Swaps in a minibinder against a nuclease-related domain

The target is a nuclease-related domain-containing protein from Curtobacterium flaccumfaciens.

Target sequence: MPWGRTTPPAPAHPRSAITTAEGTRRNEDPRDVGRGSHRRFAVALSSERQSTVAWKSGAAGEAVVGQALDAIASEEIVVLHDRRIPRTRANIDHIVITRAGVWVIDAKRYCGERPVLQVEGGLFRPRIEKLIVGGDRTKLVDSVLRQAALVHEVVDPVSVHGALCFVVADWPLFGGSFATRGIEVCWPKRPAKQLASLDGQVDVTAVAATITAHFPPA

Starting binder sequence: MTLEEYKKHLDEFEREAEKLEEKIEKGIATEEDLELLMGMMPFMAFHVDEFMAPEYSEEFKERVKRVYARQERVLARLKALLKRKAQ

Structure prediction before any mutation:
Amino acid sequence: MPWGRTTPPAPAHPRSAITTAEGTRRNEDPRDVGRGSHRRFAVALSSERQSTVAWKSGAAGEAVVGQALDAIASEEIVVLHDRRIPRTRANIDHIVITRAGVWVIDAKRYCGERPVLQVEGGLFRPRIEKLIVGGDRTKLVDSVLRQAALVHEVVDPVSVHGALCFVVADWPLFGGSFATRGIEVCWPKRPAKQLASLDGQVDVTAVAATITAHFPPA
Amino acid sequence: MTLEEYKKHLDEFEREAEKLEEKIEKGIATEEDLELLMGMMPFMAFHVDEFMAPEYSEEFKERVKRVYARQERVLARLKALLKRKAQ
Repeated sequence: MPWGRTTPPAPAHPRSAITTAEGTRRNEDPRDVGRGSHRRFAVALSSERQSTVAWKSGAAGEAVVGQALDAIASEEIVVLHDRRIPRTRANIDHIVITRAGVWVIDAKRYCGERPVLQVEGGLFRPRIEKLIVGGDRTKLVDSVLRQAALVHEVVDPVSVHGALCFVVADWPLFGGSFATRGIEVCWPKRPAKQLASLDGQVDVTAVAATITAHFPPA
Repeated sequence: MTLEEYKKHLDEFEREAEKLEEKIEKGIATEEDLELLMGMMPFMAFHVDEFMAPEYSEEFKERVKRVYARQERVLARLKALLKRKAQ
């Protein structure tokens, strides 16, 4: 399949590797780098800080958003990767179910480009917001809004939010995220950091089961 | 990551920036060099809270800012060079 040749493997189990102490998922997927979800993720992060190879090979690349999300997974935060939109060839990169609601997160790569919000009109013409990342990429916002709407149809009245993460983009050292039409535009680590601190009343187990049933693995 | 490990990263990033500056000056920088730079810059921005930990000295934090500012200047020059080569 030429499309989706970068389809990531299924994520590790959220809590079993940490909670059980013996939860070495050795009989799991082809990723054999010690696949206990939190333990292997933490070990991989340690390896990156001990080695220059990680950043030289683009360690902030395609997997960084998913890895940061896996690191916050728990009984209260369910992380799903690469879920197929039924009757289409399209996928949702990441769906995160929390007690505060559901997040749809899409990752895009425009190497060395700075994401900016361009605003036109608002005086004598309607206000128009454009996402500029080395060119007009506003259709990416449209896509995440559609993904969020599709998920919301399944979990209504649970709120669904969207984020676009630009990997290997030119982010300022401090700040630089923004929202456009309700979609957060940010660096790869930001959604995981924000989601880890949220709380609420959503029944995460029930909502995750519903989403898993309607959006199968790609 | 420890402070000593962050210092090793900064040393490495300064060395790589110097190499990139030389390649740009000689006109031989390539898209592979852009990929290398875009491994370092997102790593620093992605980990800014760790580089700016409150217990670190102000001198160290200013070094972090200077290294990143240098990388930003290299990025601008590199993008300009690569755009010219693509014409």

All structures and outcomes here are computed predictions, and none has been checked by experiment.

Q: What does p.Glu72Tyr do in the binder's third helix?

A: The mutant scores far below the starting design and has no reliable modelled placement. Glu72 forms a salt bridge with target Arg114, despite lying near the like-charged Asp170. Trading that charge pair for a bulky neutral ring probably costs too much. The starting design remains the current lead.

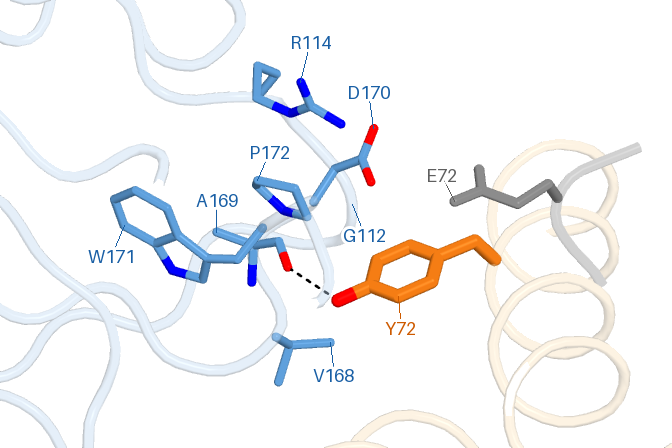
Position 72 in p.Glu72Tyr, with the old side chain gray, the new one orange and target residues, including Arg114 and Asp170, blue. Dashes in these pictures mark polar contacts in a single prediction; the text counts only contacts that most of the models share.

Q: How does p.Phe46Met fare in the second helix?

A: The modelled interface improves, making this the current lead. Phe46 rests against target Val64, Pro188 and Lys189, whereas Met46 keeps only Lys189. The binder shifts, and its Glu12 stops packing against target Trp55. A flexible chain may fit better than a rigid ring, though the contacts alone do not explain the gain.

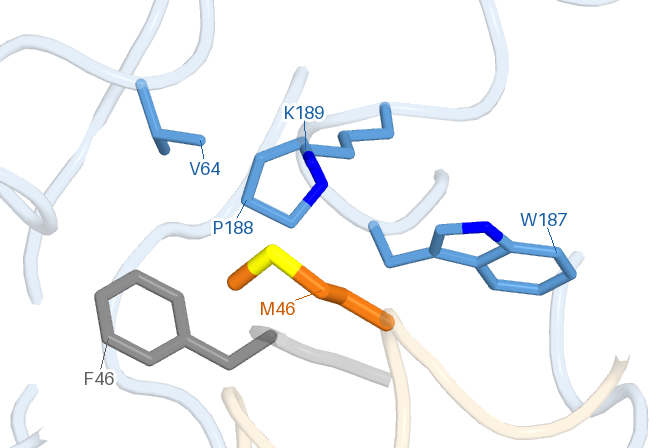
The p.Phe46Met swap beside target Val64, Pro188 and Lys189.

Q: What about p.Gly39Ile, also in the second helix?

A: Predicted affinity is far lower. Gly39 only grazes target Trp55, while isoleucine presses against Trp55, Lys56 and Ala59. The binder moves, losing the contact from its Met38 to target Ala169 and the salt bridge from its Lys79 to target Glu113. The added bulk seems to displace it.

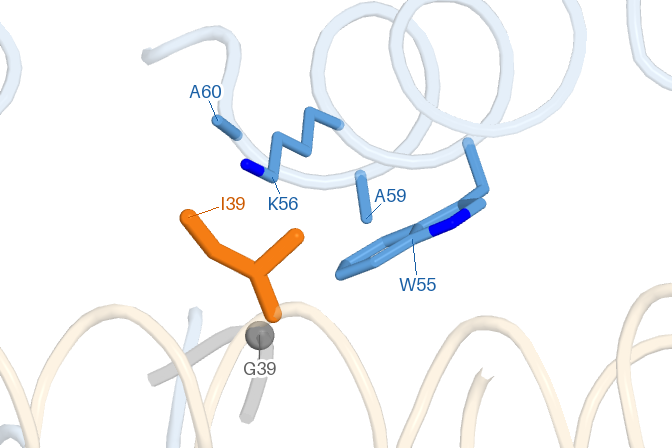
The p.Gly39Ile swap with target Trp55, Lys56 and Ala59.

Q: What happens when p.Met38His and p.Gly39Phe in the second helix join p.Glu72Phe in the third?

A: The modelled interface deteriorates sharply, leaving no dependable docking arrangement. In the current lead, Met38 lies against target Cys111, Gly112, Val168 and Ala169. Crowding at binder position 39 and losing the bridge to target Arg114 both echo earlier mutants, but no single swap can be blamed.

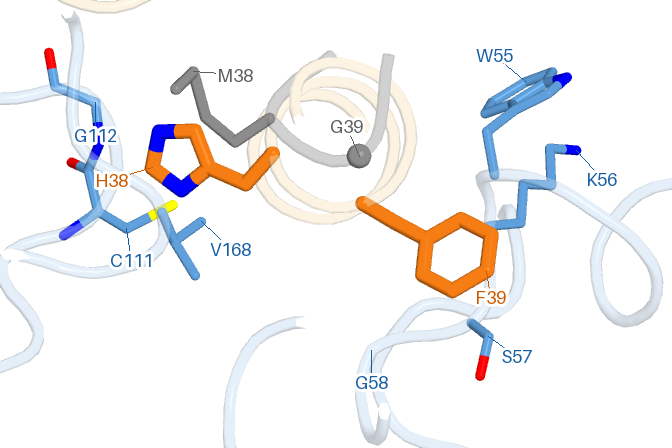
The p.Met38His and p.Gly39Phe swaps, overlaid on the earlier pose, near target Trp55, Cys111 and Val168.

Q: How does the second helix take p.Leu34Met?

A: The swap is predicted to be neutral and is not kept. Leu34 packs against target Cys111, which methionine merely brushes. As the binder shifts, its Glu12 regains packing with target Trp55. Close contact at position 34 appears dispensable.

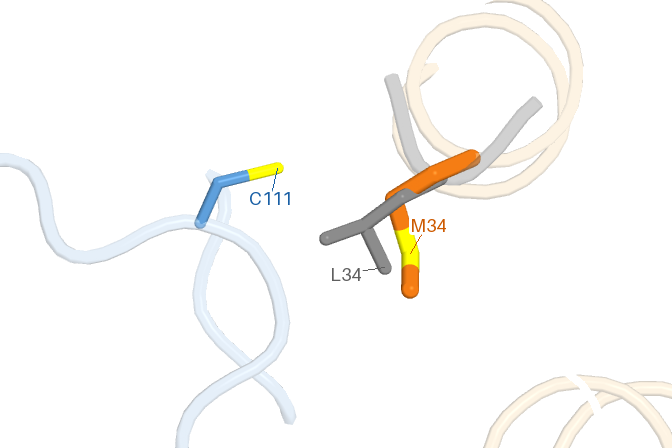
The p.Leu34Met swap next to target Cys111.

Q: What comes of p.Glu12Gln, p.Phe43Leu and p.Tyr68Phe, one in each helix?

A: Together they score far below the current lead, and the binder cannot be placed with confidence. Before the swaps, Glu12 hydrogen-bonds to target Trp55 and Phe43 packs against it. Tyr68 lies on target Pro172 and Leu173 and hydrogen-bonds to the Trp171 backbone. Phenylalanine lacks tyrosine's hydroxyl, a plausible cost that cannot be separated from the other swaps.

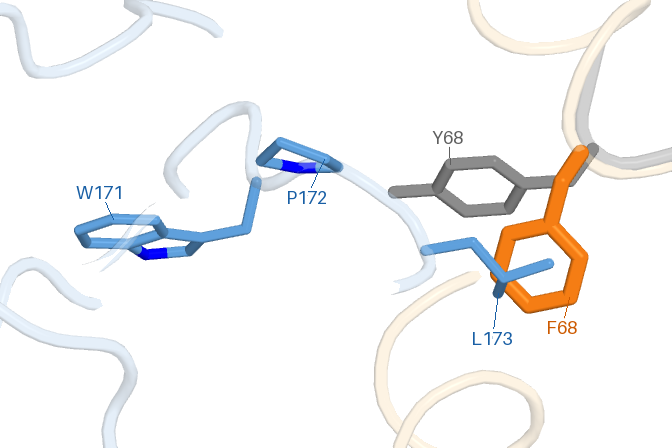
The p.Tyr68Phe swap, overlaid on the earlier pose, with target Trp171, Pro172 and Leu173.

Q: What is the effect of p.Lys65Arg in the third helix?

A: Predicted affinity is about the same, so lysine stays. Lys65 rests on target Phe174, while arginine, in a shifted pose, just reaches Leu173. Neither forms a salt bridge with the target, and this packing seems to matter little.

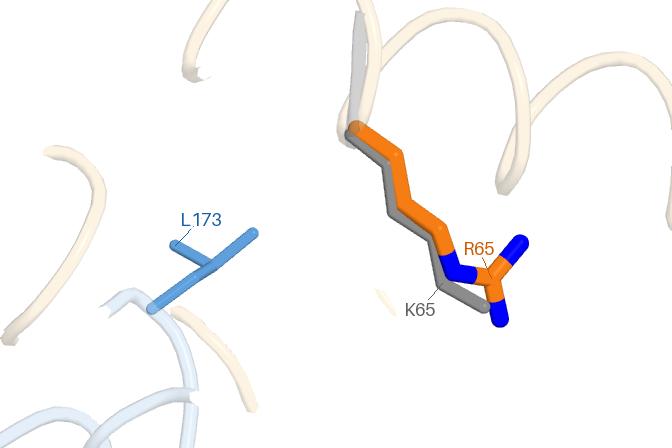
The p.Lys65Arg swap near target Leu173, with the old binder overlaid on the new pose.

Q: What follows from p.Glu12Arg and p.Phe13Ile in the first helix, with p.Leu34Tyr in the second?

A: The combination is predicted to be strongly deleterious, with no trustworthy bound position. In the current lead, Glu12 and Phe13 both engage target Trp55, and Leu34 meets target Cys111. Reversing a charge and removing a ring may unsettle the Trp55 site, but each swap's share is unknown.

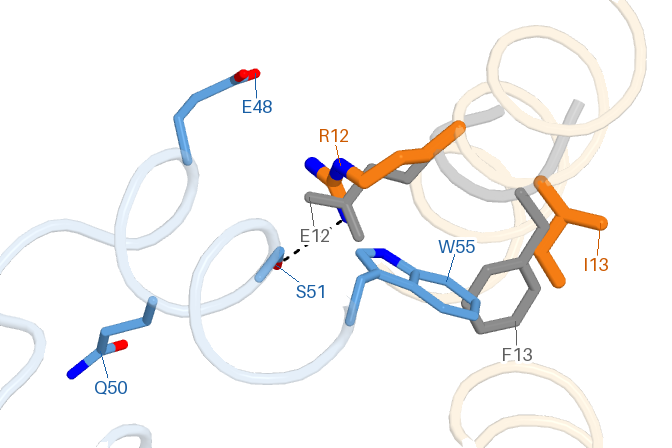
The p.Glu12Arg and p.Phe13Ile swaps around target Ser51 and Trp55.

Q: And p.Glu32Gln and p.Met38Ile in the second helix, with p.Leu75Phe in the third?

A: Predicted affinity is much lower, and the placement is again uncertain. Glu32 has no steady target partner, but Met38 and Leu75 both touch the target's Val168 to Asp170 stretch. A branched chain and a larger ring might crowd that loop, although this mutant isolates neither.

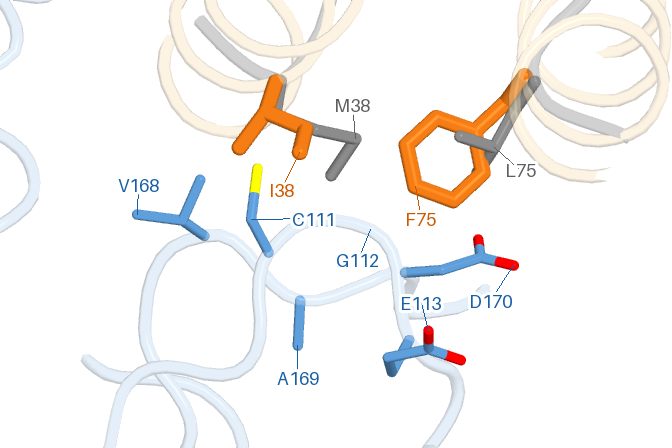
The p.Met38Ile and p.Leu75Phe swaps, overlaid on the earlier pose, near target Gly112, Val168 and Asp170.

Q: How does p.Met38Leu do on its own?

A: It scores below the current lead. Leucine keeps target Cys111, Gly112 and Val168 but exchanges Ala169 for Asp170. In the shifted pose, binder Glu16 pairs with target Lys56, and binder Pro42 meets target Trp171 and Trp187. However, binder Leu36 leaves target Trp55, and the bridge from binder Lys79 to target Glu113 breaks. Branching at position 38 may seat the helix less well.

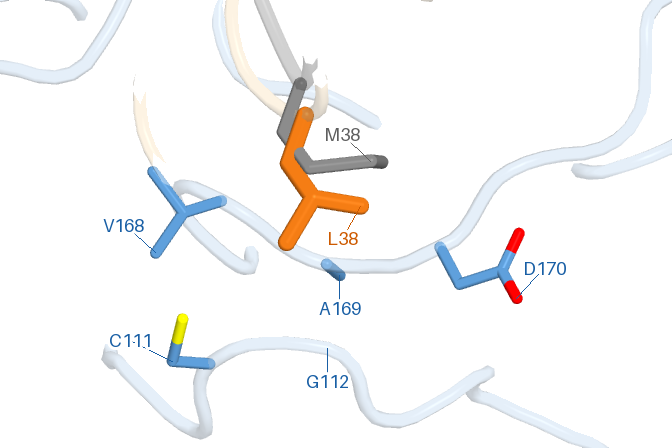
The p.Met38Leu swap among target Cys111, Val168 and Asp170, with the old binder overlaid on the new pose.

Q: What does p.Pro42Gln bring to the second helix?

A: Predicted affinity is higher, and the swap is carried forward. Pro42 hardly reaches target Val168 and Ala169, whereas glutamine packs against Val168 and hydrogen-bonds to its backbone. The binder shifts, and Met46 gains a backbone hydrogen bond to target Lys189. An amide suits exposed loop backbone, and removing proline may also steady the helix.

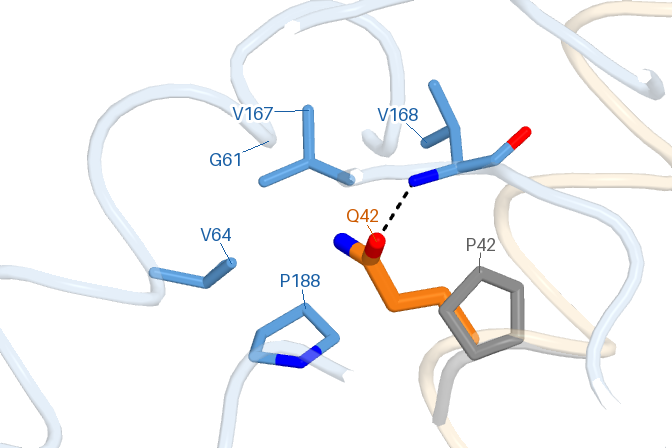
The p.Pro42Gln swap beside target Val167 and Val168, with the old binder overlaid on the new pose.

Q: What changes with p.Lys83Arg, late in the third helix?

A: The mutant scores level with the current lead and is set aside. Lys83 has no lasting target contact, while arginine forms a salt bridge with target Glu113. The pose shifts, and binder Glu12 and Glu16 lose their hold on target Trp55, perhaps cancelling the gain.

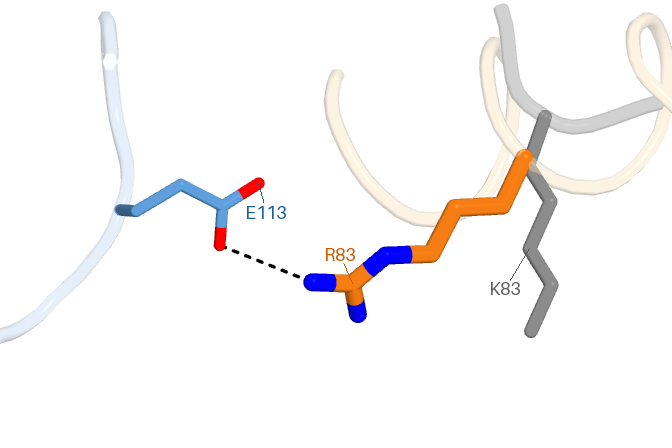
The p.Lys83Arg swap with target Glu113.

Q: How do p.Ala17Leu in the first helix and p.Met38Ser and p.Ala45Gln in the second perform together?

A: They are predicted to be beneficial, and all three enter the current lead. Position 17 makes no steady target contact either way. Ser38 gives up much of methionine's packing but keeps target Val168 and hydrogen-bonds to the Gly112 backbone. Where Ala45 had no steady partner, Gln45 hydrogen-bonds to the backbone of target Ala169 and packs against Trp171. After a shift, binder Glu35 also meets target Cys111. The new backbone bonds may explain the gain, but the credit belongs to the set.

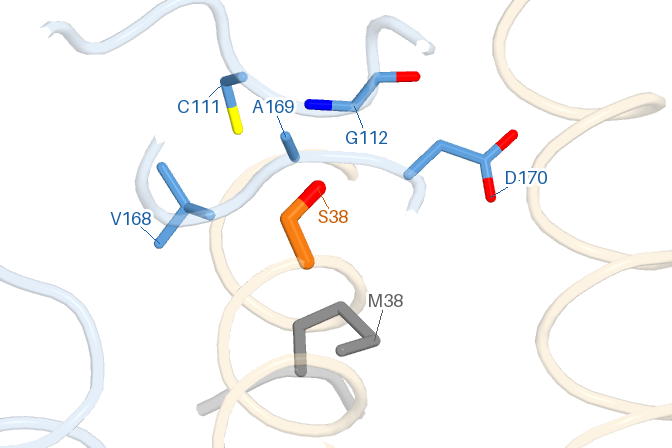
The p.Met38Ser swap near target Gly112 and Val168.

Q: What is the result of p.Lys79Tyr in the third helix?

A: The modelled interface deteriorates. Lys79 packs on target Gly112, hydrogen-bonds to its backbone and forms a salt bridge with Glu113. Tyrosine offers only packing and a hydrogen bond with Glu113, and binder Gln45 loses its bond to target Ala169. A flexible, positive side chain appears to suit this acidic loop residue better.

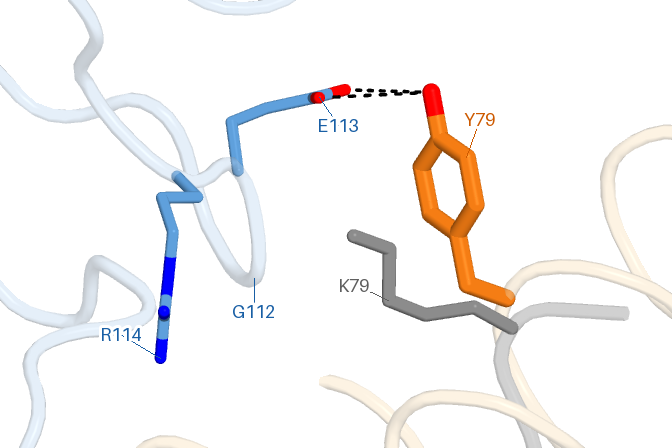
The p.Lys79Tyr swap with target Gly112 and Glu113.

Q: How does p.Met40Arg behave in the second helix?

A: Predicted affinity is essentially unchanged, and methionine is retained. Both residues pack against target Trp55, suggesting that arginine's long chain can stand in. The pose shifts: binder Phe13 leaves Trp55, Ser38 and Met41 gain packing on target Cys111 and Asp170 respectively, and Gln45 trades its earlier contacts for a bond to the target's Trp171 backbone.

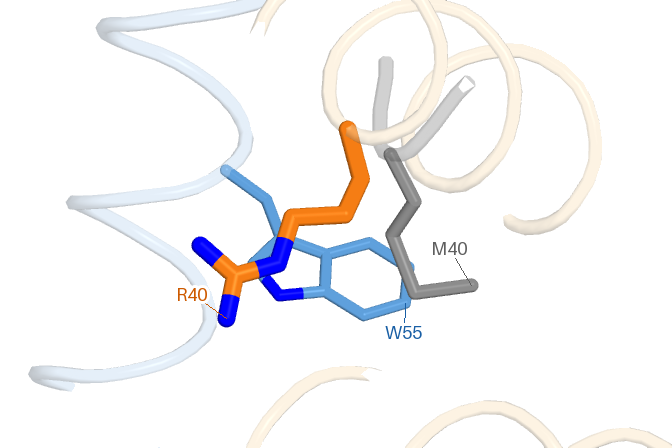
The p.Met40Arg swap against target Trp55.

Q: What about combining p.Leu34Tyr, p.Ser38Ala and p.Met40Gly in the second helix?

A: This mutant scores below the current lead. Tyr34 packs against target Cys111 and Gly112 and hydrogen-bonds to their backbones, where leucine only skims them. But Ala38 cannot make serine's bond to Gly112, and Gly40 gives up nearly all packing on target Trp55. With the shift, binder Gln45 meets target Trp187 but loses its Ala169 bond, and binder Met46 and Lys79 lose some packing. The losses seem to outweigh the gains, with no one swap shown to be responsible.

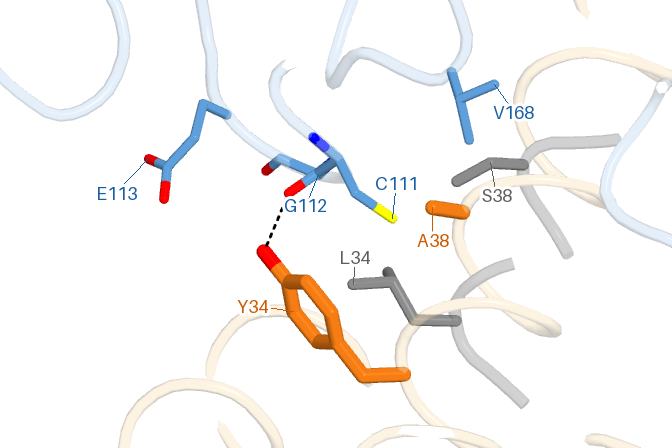
The p.Leu34Tyr and p.Ser38Ala swaps beside target Cys111, Gly112 and Val168.

Q: What does p.Gln45Asp do in the second helix?

A: It is predicted to be deleterious. Glutamine's bond to the target's Ala169 backbone and its packing on Trp171 give way to glancing contacts with Trp171, Pro172 and Leu173. Aspartate is shorter and cannot donate a side-chain hydrogen bond, which probably makes it a poorer partner for this loop.

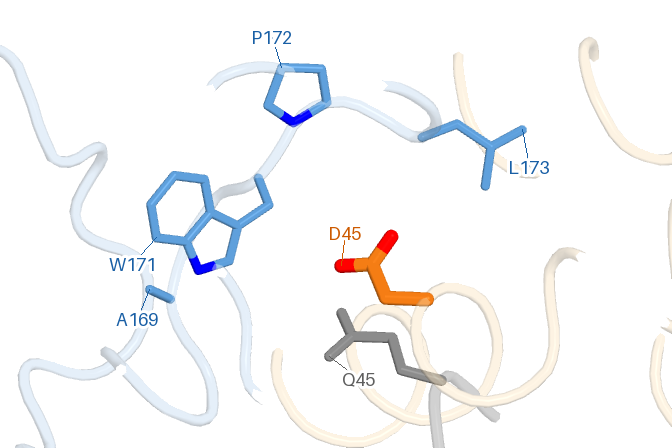
The p.Gln45Asp swap near target Ala169, Trp171 and Pro172.

Q: Which design is best overall?

A: It carries p.Ala17Leu, p.Met38Ser, p.Pro42Gln, p.Ala45Gln and p.Phe46Met. It scores far above the starting design, and its interface is predicted with confidence.

Final binder sequence: MTLEEYKKHLDEFERELEKLEEKIEKGIATEEDLELLSGMMQFMQMHVDEFMAPEYSEEFKERVKRVYARQERVLARLKALLKRKAQ

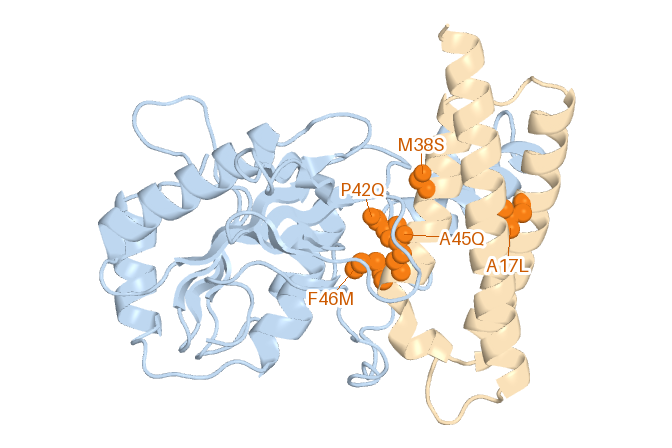
The final complex, with the target pale blue, the binder pale orange and side chains that differ from the start as orange spheres.

Q: What does this target want from a binder?

A: The predictions favor hydrogen bonds to the target's loop backbone: binder Ser38 and Lys79 to Gly112, Gln42 to Val168, Gln45 to Ala169 and Tyr68 to Trp171. They also favor complementary charges, with binder Glu72 facing target Arg114 and Lys79 facing Glu113. Binder Asp49 pairs with target Lys193, though it is never varied.

Packing completes the modelled interface. Binder Phe13, Leu36 and Met40 surround target Trp55, which also hydrogen-bonds to Glu12, and arginine is tolerated at position 40. Methionine is preferred to phenylalanine at binder position 46, beside target Pro188 and Lys189. The untested binder residues Val48 and Met52 cover the target's Leu173 and Phe174 patch.

The predictions argue against bulk at binder position 39, branched hydrophobic chains at 38, aspartate at 45 and aromatic rings in place of the charges at 72 and 79. They reward an added contact mainly when the rest of the interface holds.